# Minibinder variants against a DUF952 domain-containing protein

The target was a DUF952 domain-containing protein from Roseobacteraceae.

Target sequence: MPHRDLQAATCQRVNRRGCAHGLDRAPVPGHQAHMIILKIFRASEWEALQNAGETAGAPIDIADGYVHFSTAQQAGETAVKHFAGASDLYLLAVDAEKLGADLKWEVSRGDQRFPHLYRKLRLGDVLWAVPLPLVDGVHQFPAGLDEACA

Starting minibinder: QSLSLYEEAYLVMMEMNEGIDGDESMTEEEIKEAAREVAEELKEAQKNSPYAAFLATPEGRKEYIRFFYINFKLEKRKRRKAQ

Folding the sequences together gives this model.
Amino acid sequence: MPHRDLQAATCQRVNRRGCAHGLDRAPVPGHQAHMIILKIFRASEWEALQNAGETAGAPIDIADGYVHFSTAQQAGETAVKHFAGASDLYLLAVDAEKLGADLKWEVSRGDQRFPHLYRKLRLGDVLWAVPLPLVDGVHQFPAGLDEACA
Amino acid sequence: QSLSLYEEAYLVMMEMNEGIDGDESMTEEEIKEAAREVAEELKEAQKNSPYAAFLATPEGRKEYIRFFYINFKLEKRKRRKAQ
């Protein structure tokens, strides 16, 4: 059930993206260029990707048949919802444009589109990987991601 | 003699910029600007952030510099398009 991401907050509280206003600057479907998308992995999953050169993803990705990604705007809620309390996380960035037709932007809960990769993620797809530290119960995302993914 | 954080960042960014042509390449002045900025971030982050242990290693600093530079390039491209 978690593969569709349930964290579309109330529209009034997250109106930056279109929950409150259907006219936000959300990406036009099918025209995602130069966008960085994000994967949260546990350290063991990141290590497995490094060792094998490719991965079908975390268990939920394997079960669903595609690798779940988030935009920068979606990743914070993903961390709260699915990774609460986890201190062994890595944040991986991938250039969505370079994934081609295997990447699909599919509507999930609410009006949000989520990036789903319908193939194995390859180590060569990863632009960078950094820790996603847990501090006082909140995962600390690196600065500047919102601008990179807009 | 060890490299300063600026020199370390500059070398990583020059390596990343190698072989990139045209509008996707950064000028040397832009690379110097990015290297100065990330060097200042690294000084502080090494002392006072949850990234400190990661940044204590050359491998961690290299990954952080790559992260910074990719975002810096994307921001510059957005500003070029807006002009």

All structures and binding effects here were computed rather than measured, so each is a prediction.

## Helix 4 and the target strand

The first candidate combined Glu63→Gln and Phe68→Trp, both in binder helix 4. Its predicted affinity went up sharply. Gln63 kept the hydrogen bond that glutamate had made to the backbone of target Ala129, and neither residue at position 68 had a steady contact. In a shifted pose, binder Phe54 reached target Tyr90 while binder Pro50 left target Gln140. These contacts did not explain so large a gain, and neither edit could be credited alone. Both were carried forward in the parent sequence, the design on which the next edits were made.

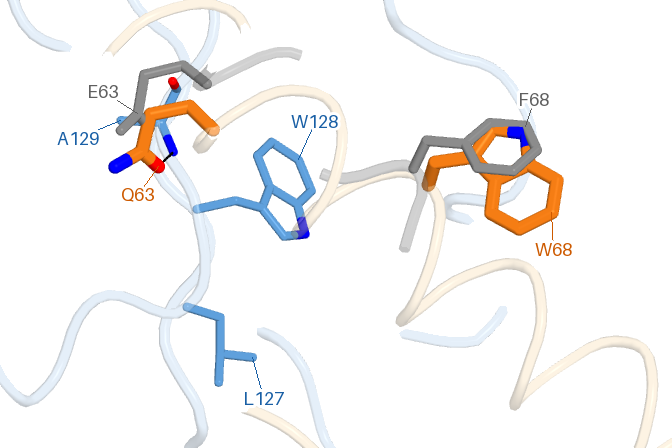
Glu63→Gln and Phe68→Trp, with old side chains in gray, new ones in orange, and target Leu127, Trp128 and Ala129 in blue. Here and below, any dashes link polar atoms that lie close in one sampled model; only those that persist from model to model count as bonds in the text.

Bearing Gln63→Ser and Arg77→Glu in helix 4, the binder was predicted to bind far less strongly than the parent sequence. Gln63 had bonded to target Ala129, and Arg77 had lain against target His34 and hydrogen-bonded to it. The candidate had no reliable placement. Serine may have been too short, or the charge reversal unsuitable, and both edits were dropped.

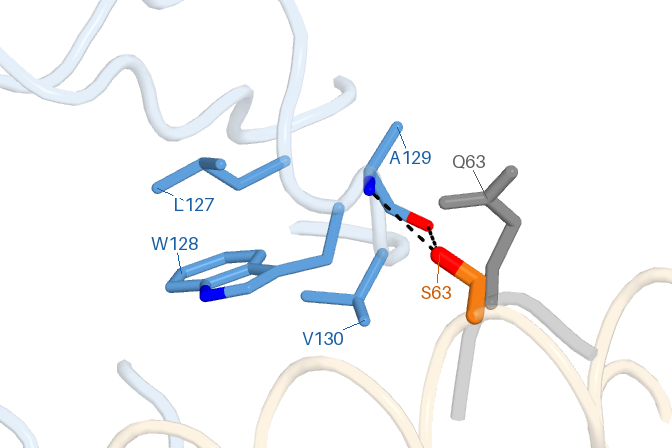
Gln63→Ser beside target Leu127, Trp128, Ala129 and Val130.

## Helix 3 and the binder loops

The binder bearing Asp23→Glu in a loop and Ala53→Lys in helix 3 was modelled as sticking about as well as the parent sequence. Neither position engaged the target steadily before or after, which probably explained the tolerance. A shift brought binder Arg77 against target Ala33, but the parent sequence was retained.

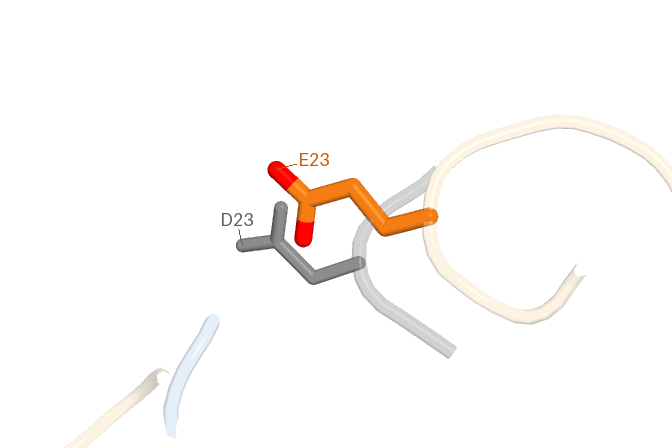
Asp23→Glu, with no target residue near enough to be drawn.

With Phe54→Leu in helix 3 and Arg66→Asn in helix 4, the computed interaction suffered badly. Phe54 had rested on target Tyr90, Val130 and Pro131, while Arg66 had hydrogen-bonded to the backbone of target Leu127. No dependable complex emerged, and the candidate was set aside. Losing either the broad ring or arginine's reach could have been responsible.

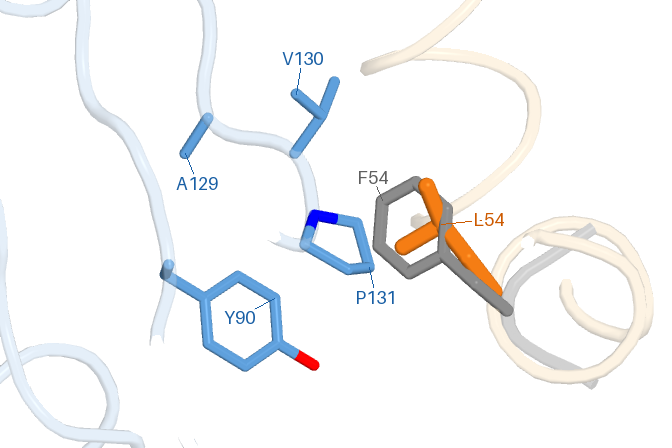
Phe54→Leu laid onto the parent pose, near target Tyr90, Ala129, Val130 and Pro131.

For the candidate with Pro50→Tyr in a loop and Lys81→Tyr in helix 4, predicted binding deteriorated greatly. Pro50 had fitted against target Pro133 and Val135, whereas Lys81 had no lasting partner. That made the loss of the compact, rigid proline the likelier cause, although the candidate's position on the target was too uncertain to check. Neither edit was kept.

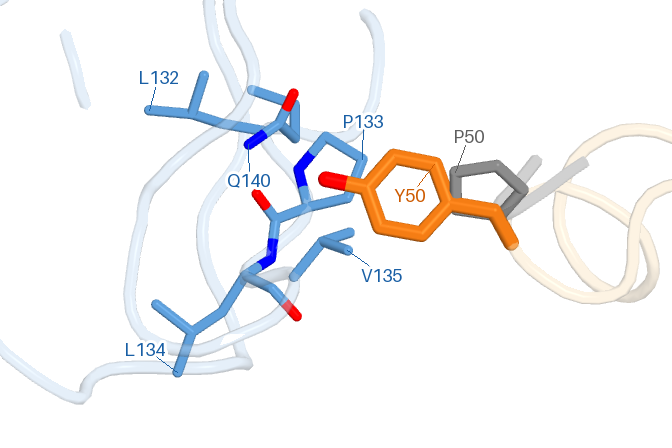
Pro50→Tyr laid onto the parent pose, near target Pro133, Val135 and Gln140.

## The target surface from Leu127 to Pro142

Predicted affinity for the Phe54→Val and Gln63→Met candidate went down steeply, and it was discarded. No trustworthy pose was found. Valine probably could not cover target Tyr90, Val130 and Pro131 as the ring had, and methionine lacked the amide that had bonded to target Ala129. The two effects could not be separated.

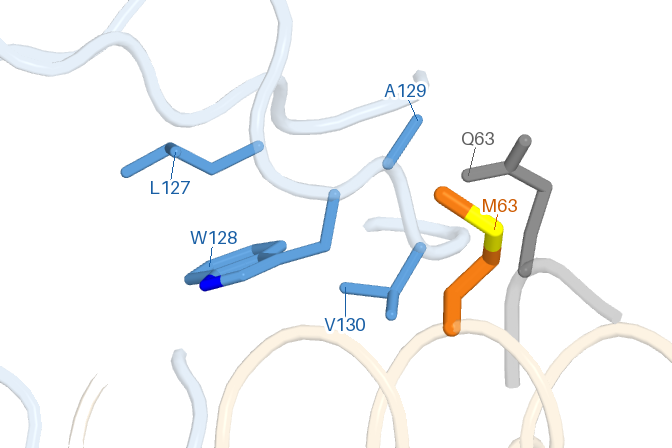
Gln63→Met beside target Leu127, Trp128, Ala129 and Val130.

Bearing Arg66→Thr and Phe67→Ile in helix 4, the binder was expected to bind much less strongly. Thr66 lost the backbone bond to target Leu127. Phe67 had sat against target Trp128 and Pro142, while Ile67, in a different pose, met target Trp46, Leu123, Val126, Trp128 and Ala129. These new hydrophobic neighbours apparently did not mean a better fit, and the parent sequence stood.

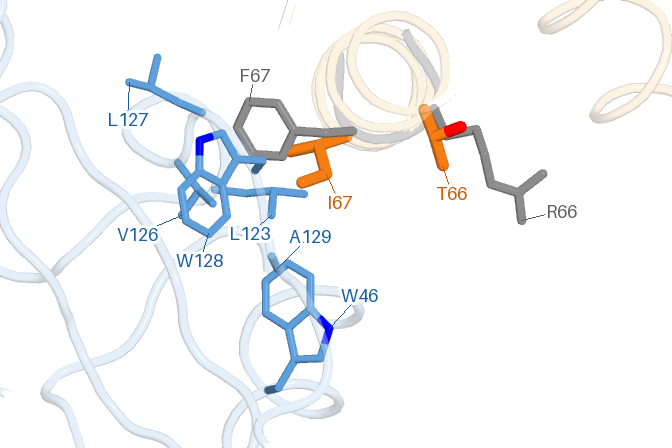
Phe67→Ile and Arg66→Thr, with the old binder laid onto the new pose, near target Trp46, Leu123 and Val126 through Ala129.

The binder bearing the loop edit Tyr51→Arg and the reversion Gln63→Glu was predicted to stick far worse than the parent sequence. Tyr51 had covered target Val130, Pro131 and Pro133 and hydrogen-bonded to the Pro131 backbone. The candidate could not be placed reliably and was dropped. A flexible, charged arginine plausibly suited this nonpolar patch poorly, though the reversion may also have contributed.

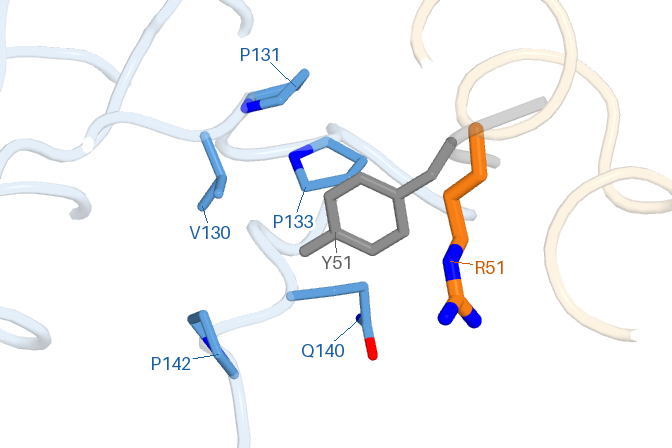
Tyr51→Arg laid onto the parent pose, near target Val130, Pro131, Pro133, Gln140 and Pro142.

The modelled interaction between the target and the Phe67→Asp candidate suffered severely. No credible pose remained, and the edit was rejected. Because it came alone, it pointed directly to position 67: a small carboxylate, costly to remove from water, was probably a poor substitute for a ring against target Trp128 and Pro142.

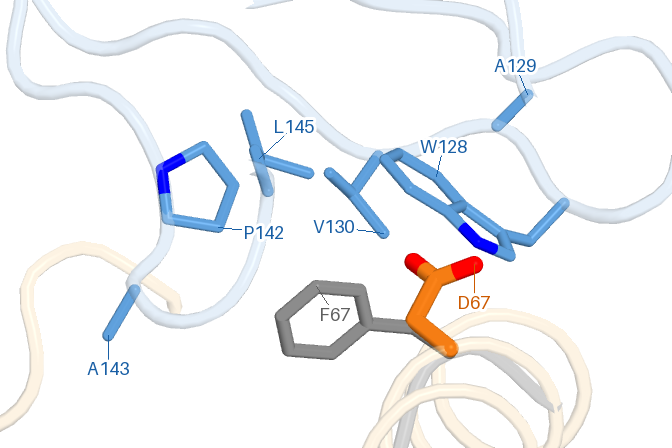
Phe67→Asp laid onto the parent pose, near target Trp128, Pro142, Ala143 and Leu145.

For the Gln63→Leu candidate, predicted binding deteriorated sharply. Leucine only grazed target Ala129, and its side chain could not replace glutamine's hydrogen bond. The pose shifted, and binder Phe54 lost target Val130. This suggested that the strand's backbone needed a polar partner here, and Gln63 stayed.

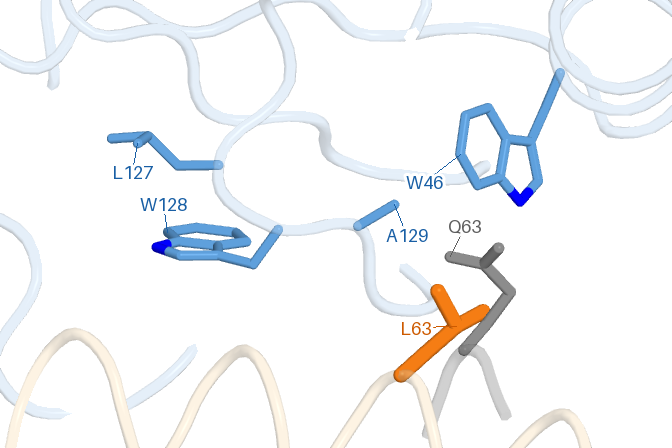
Gln63→Leu near target Trp46, Leu127, Trp128 and Ala129.

## The target prolines and His34

Predicted affinity for the Tyr51→Phe candidate went down. The ring still lay on target Pro131 and Pro133 and now reached Pro142, but it lost Val130 and the hydrogen bond to the Pro131 backbone. Binder Phe54 also slid off target Tyr90. The missing hydroxyl seemed to matter, and the edit was not kept.

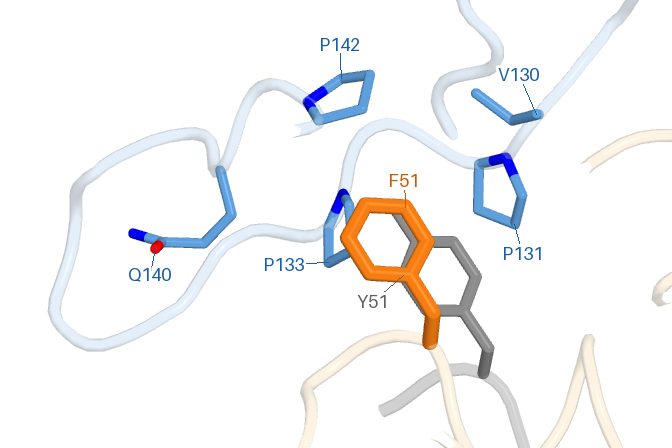
Tyr51→Phe among target Val130, Pro131, Pro133, Gln140 and Pro142.

Bearing Tyr51→Ser and the helix 4 edit Ile70→Trp, the binder was predicted to bind far less strongly, and its placement was uncertain. Serine was probably too small to cover target Val130, Pro131 and Pro133, and tryptophan may have crowded the spot where Ile70 had met target Leu127. Both edits were dropped.

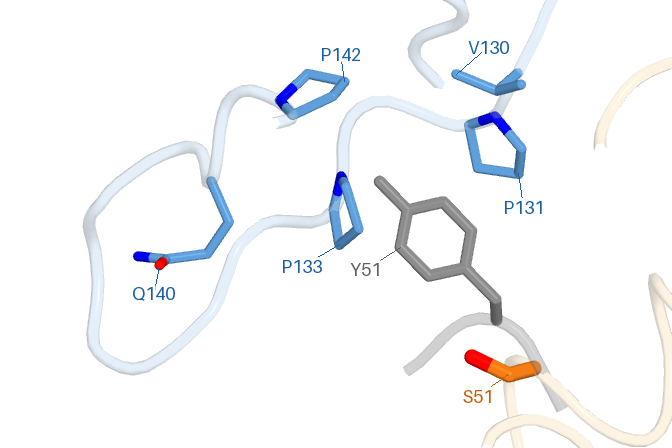
Tyr51→Ser laid onto the parent pose, near target Val130, Pro131, Pro133, Gln140 and Pro142.

The binder bearing Tyr51→Trp and the helix 4 edit Leu74→Gln was expected to stick better than the parent sequence. Trp51 kept the backbone bond to target Pro131 and, although it left Val130, spread across Pro131, Pro133, Gln140, Phe141 and Pro142. Its indole offered a wider face while retaining a hydrogen-bond donor. Leu74 had only brushed target His34 and Ile36, whereas Gln74 bonded to the His34 backbone. Either edit could have outweighed the loss of contact between binder Phe54 and target Tyr90. Both entered the parent sequence.

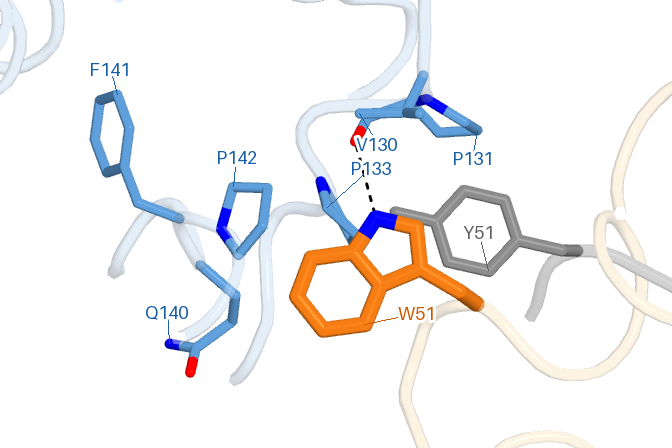
Tyr51→Trp among target Val130, Pro131, Pro133, Gln140, Phe141 and Pro142.

With Pro50→Ile and Gln74→His, the computed interaction suffered heavily. Ile50 kept target Pro133 but lost Val135, and His74 traded the bond to target His34 for one to the Glu147 backbone. Binder Trp51 gained target Val130 but lost Gln140, Phe141 and its bond to Pro131. Proline may have held the loop in a shape that positioned Trp51. Neither edit was retained.

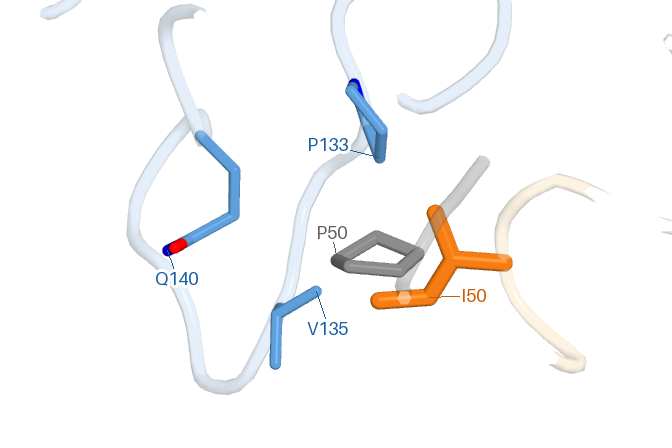
Pro50→Ile beside target Pro133, Val135 and Gln140.

## Target Trp128 and the target's N-terminus

For the Phe67→Trp candidate, predicted binding improved. Trp67 kept target Trp128 and Pro142, added Arg4, Leu6 and Ala143, and hydrogen-bonded to the Ala143 backbone. The pose shifted, bringing binder Ser49 against target Gln7 and binder Trp51 against target Leu6 and Gln7. The larger ring and its NH probably suited a nonpolar site edged by exposed backbone. The edit joined the parent sequence.

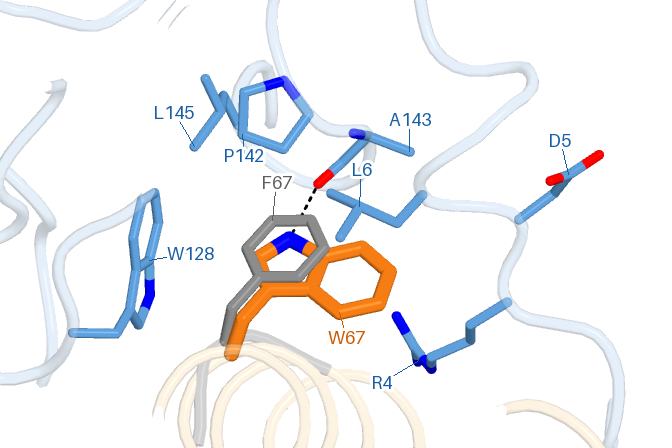
Phe67→Trp among target Arg4, Leu6, Trp128, Pro142 and Ala143.

Predicted affinity for the Gln63→Tyr and Trp68→Asp candidate fell steeply, with no convincing pose. Tyrosine may have been too bulky to reproduce glutamine's bond to target Ala129. Trp68 had only skimmed target Arg4, so any harm from aspartate may have been indirect. Both edits were discarded.

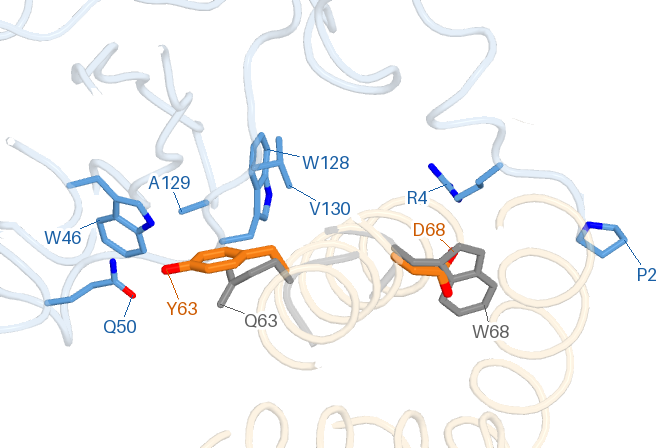
Gln63→Tyr and Trp68→Asp laid onto the parent pose, near target Arg4, Trp46, Trp128 and Ala129.

Bearing Glu41→Trp in helix 2 and Asn71→Tyr in helix 4, the binder was predicted to bind less strongly. Glu41 had lain along target Pro2, His3 and Arg4, bonding to the His3 and Arg4 backbone, while Trp41 found no steady partner. Position 71 moved from target Arg4 to Gly144 and Glu147, and binder Ser49 and Trp51 left target Gln7. New contacts elsewhere apparently did not repay the looser hold on the N-terminus, and the parent sequence stood.

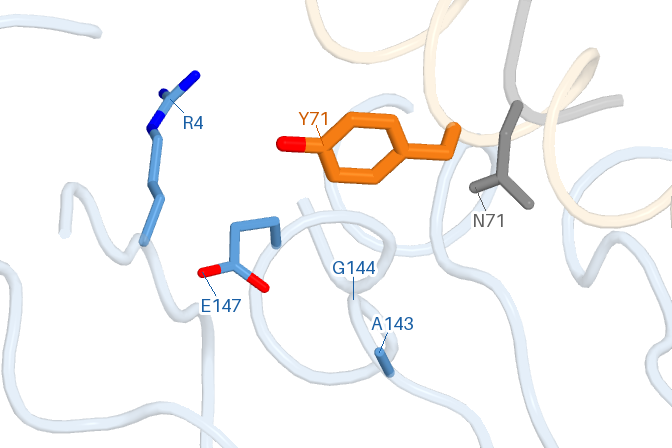
Asn71→Tyr near target Arg4, Ala143, Gly144 and Glu147.

## The whole interface

The best design overall carried Tyr51→Trp, Glu63→Gln, Phe67→Trp, Phe68→Trp and Leu74→Gln. It was predicted to bind far better than the start, with a confidently modelled interface.

Final minibinder: QSLSLYEEAYLVMMEMNEGIDGDESMTEEEIKEAAREVAEELKEAQKNSPWAAFLATPEGRKQYIRWWYINFKQEKRKRRKAQ

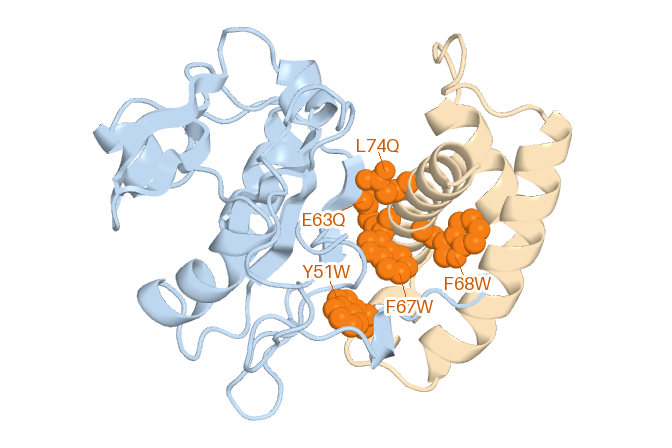
The final complex, with the target in pale blue, the binder in pale orange, and side chains that differ from the start as orange spheres.

The predictions favored large aromatics with hydrogen-bond donors at binder positions 51 and 67, covering the target's prolines and Trp128 while bonding to the Pro131 and Ala143 backbone. They also favored glutamine at 63, facing the backbone of target Ala129. Paired edits suggested, less firmly, keeping a rigid Pro50, an aromatic Phe54, a long Arg66 reaching target Leu127, and Glu41 along the target's N-terminus. Trp68 and Gln74 had no steady contacts in the final model, so their value remained uncertain. The predictions disfavored small or charged residues at 51 and 67, aliphatic replacements for the interface rings, and nonpolar swaps that gave up hydrogen bonds to the target's backbone.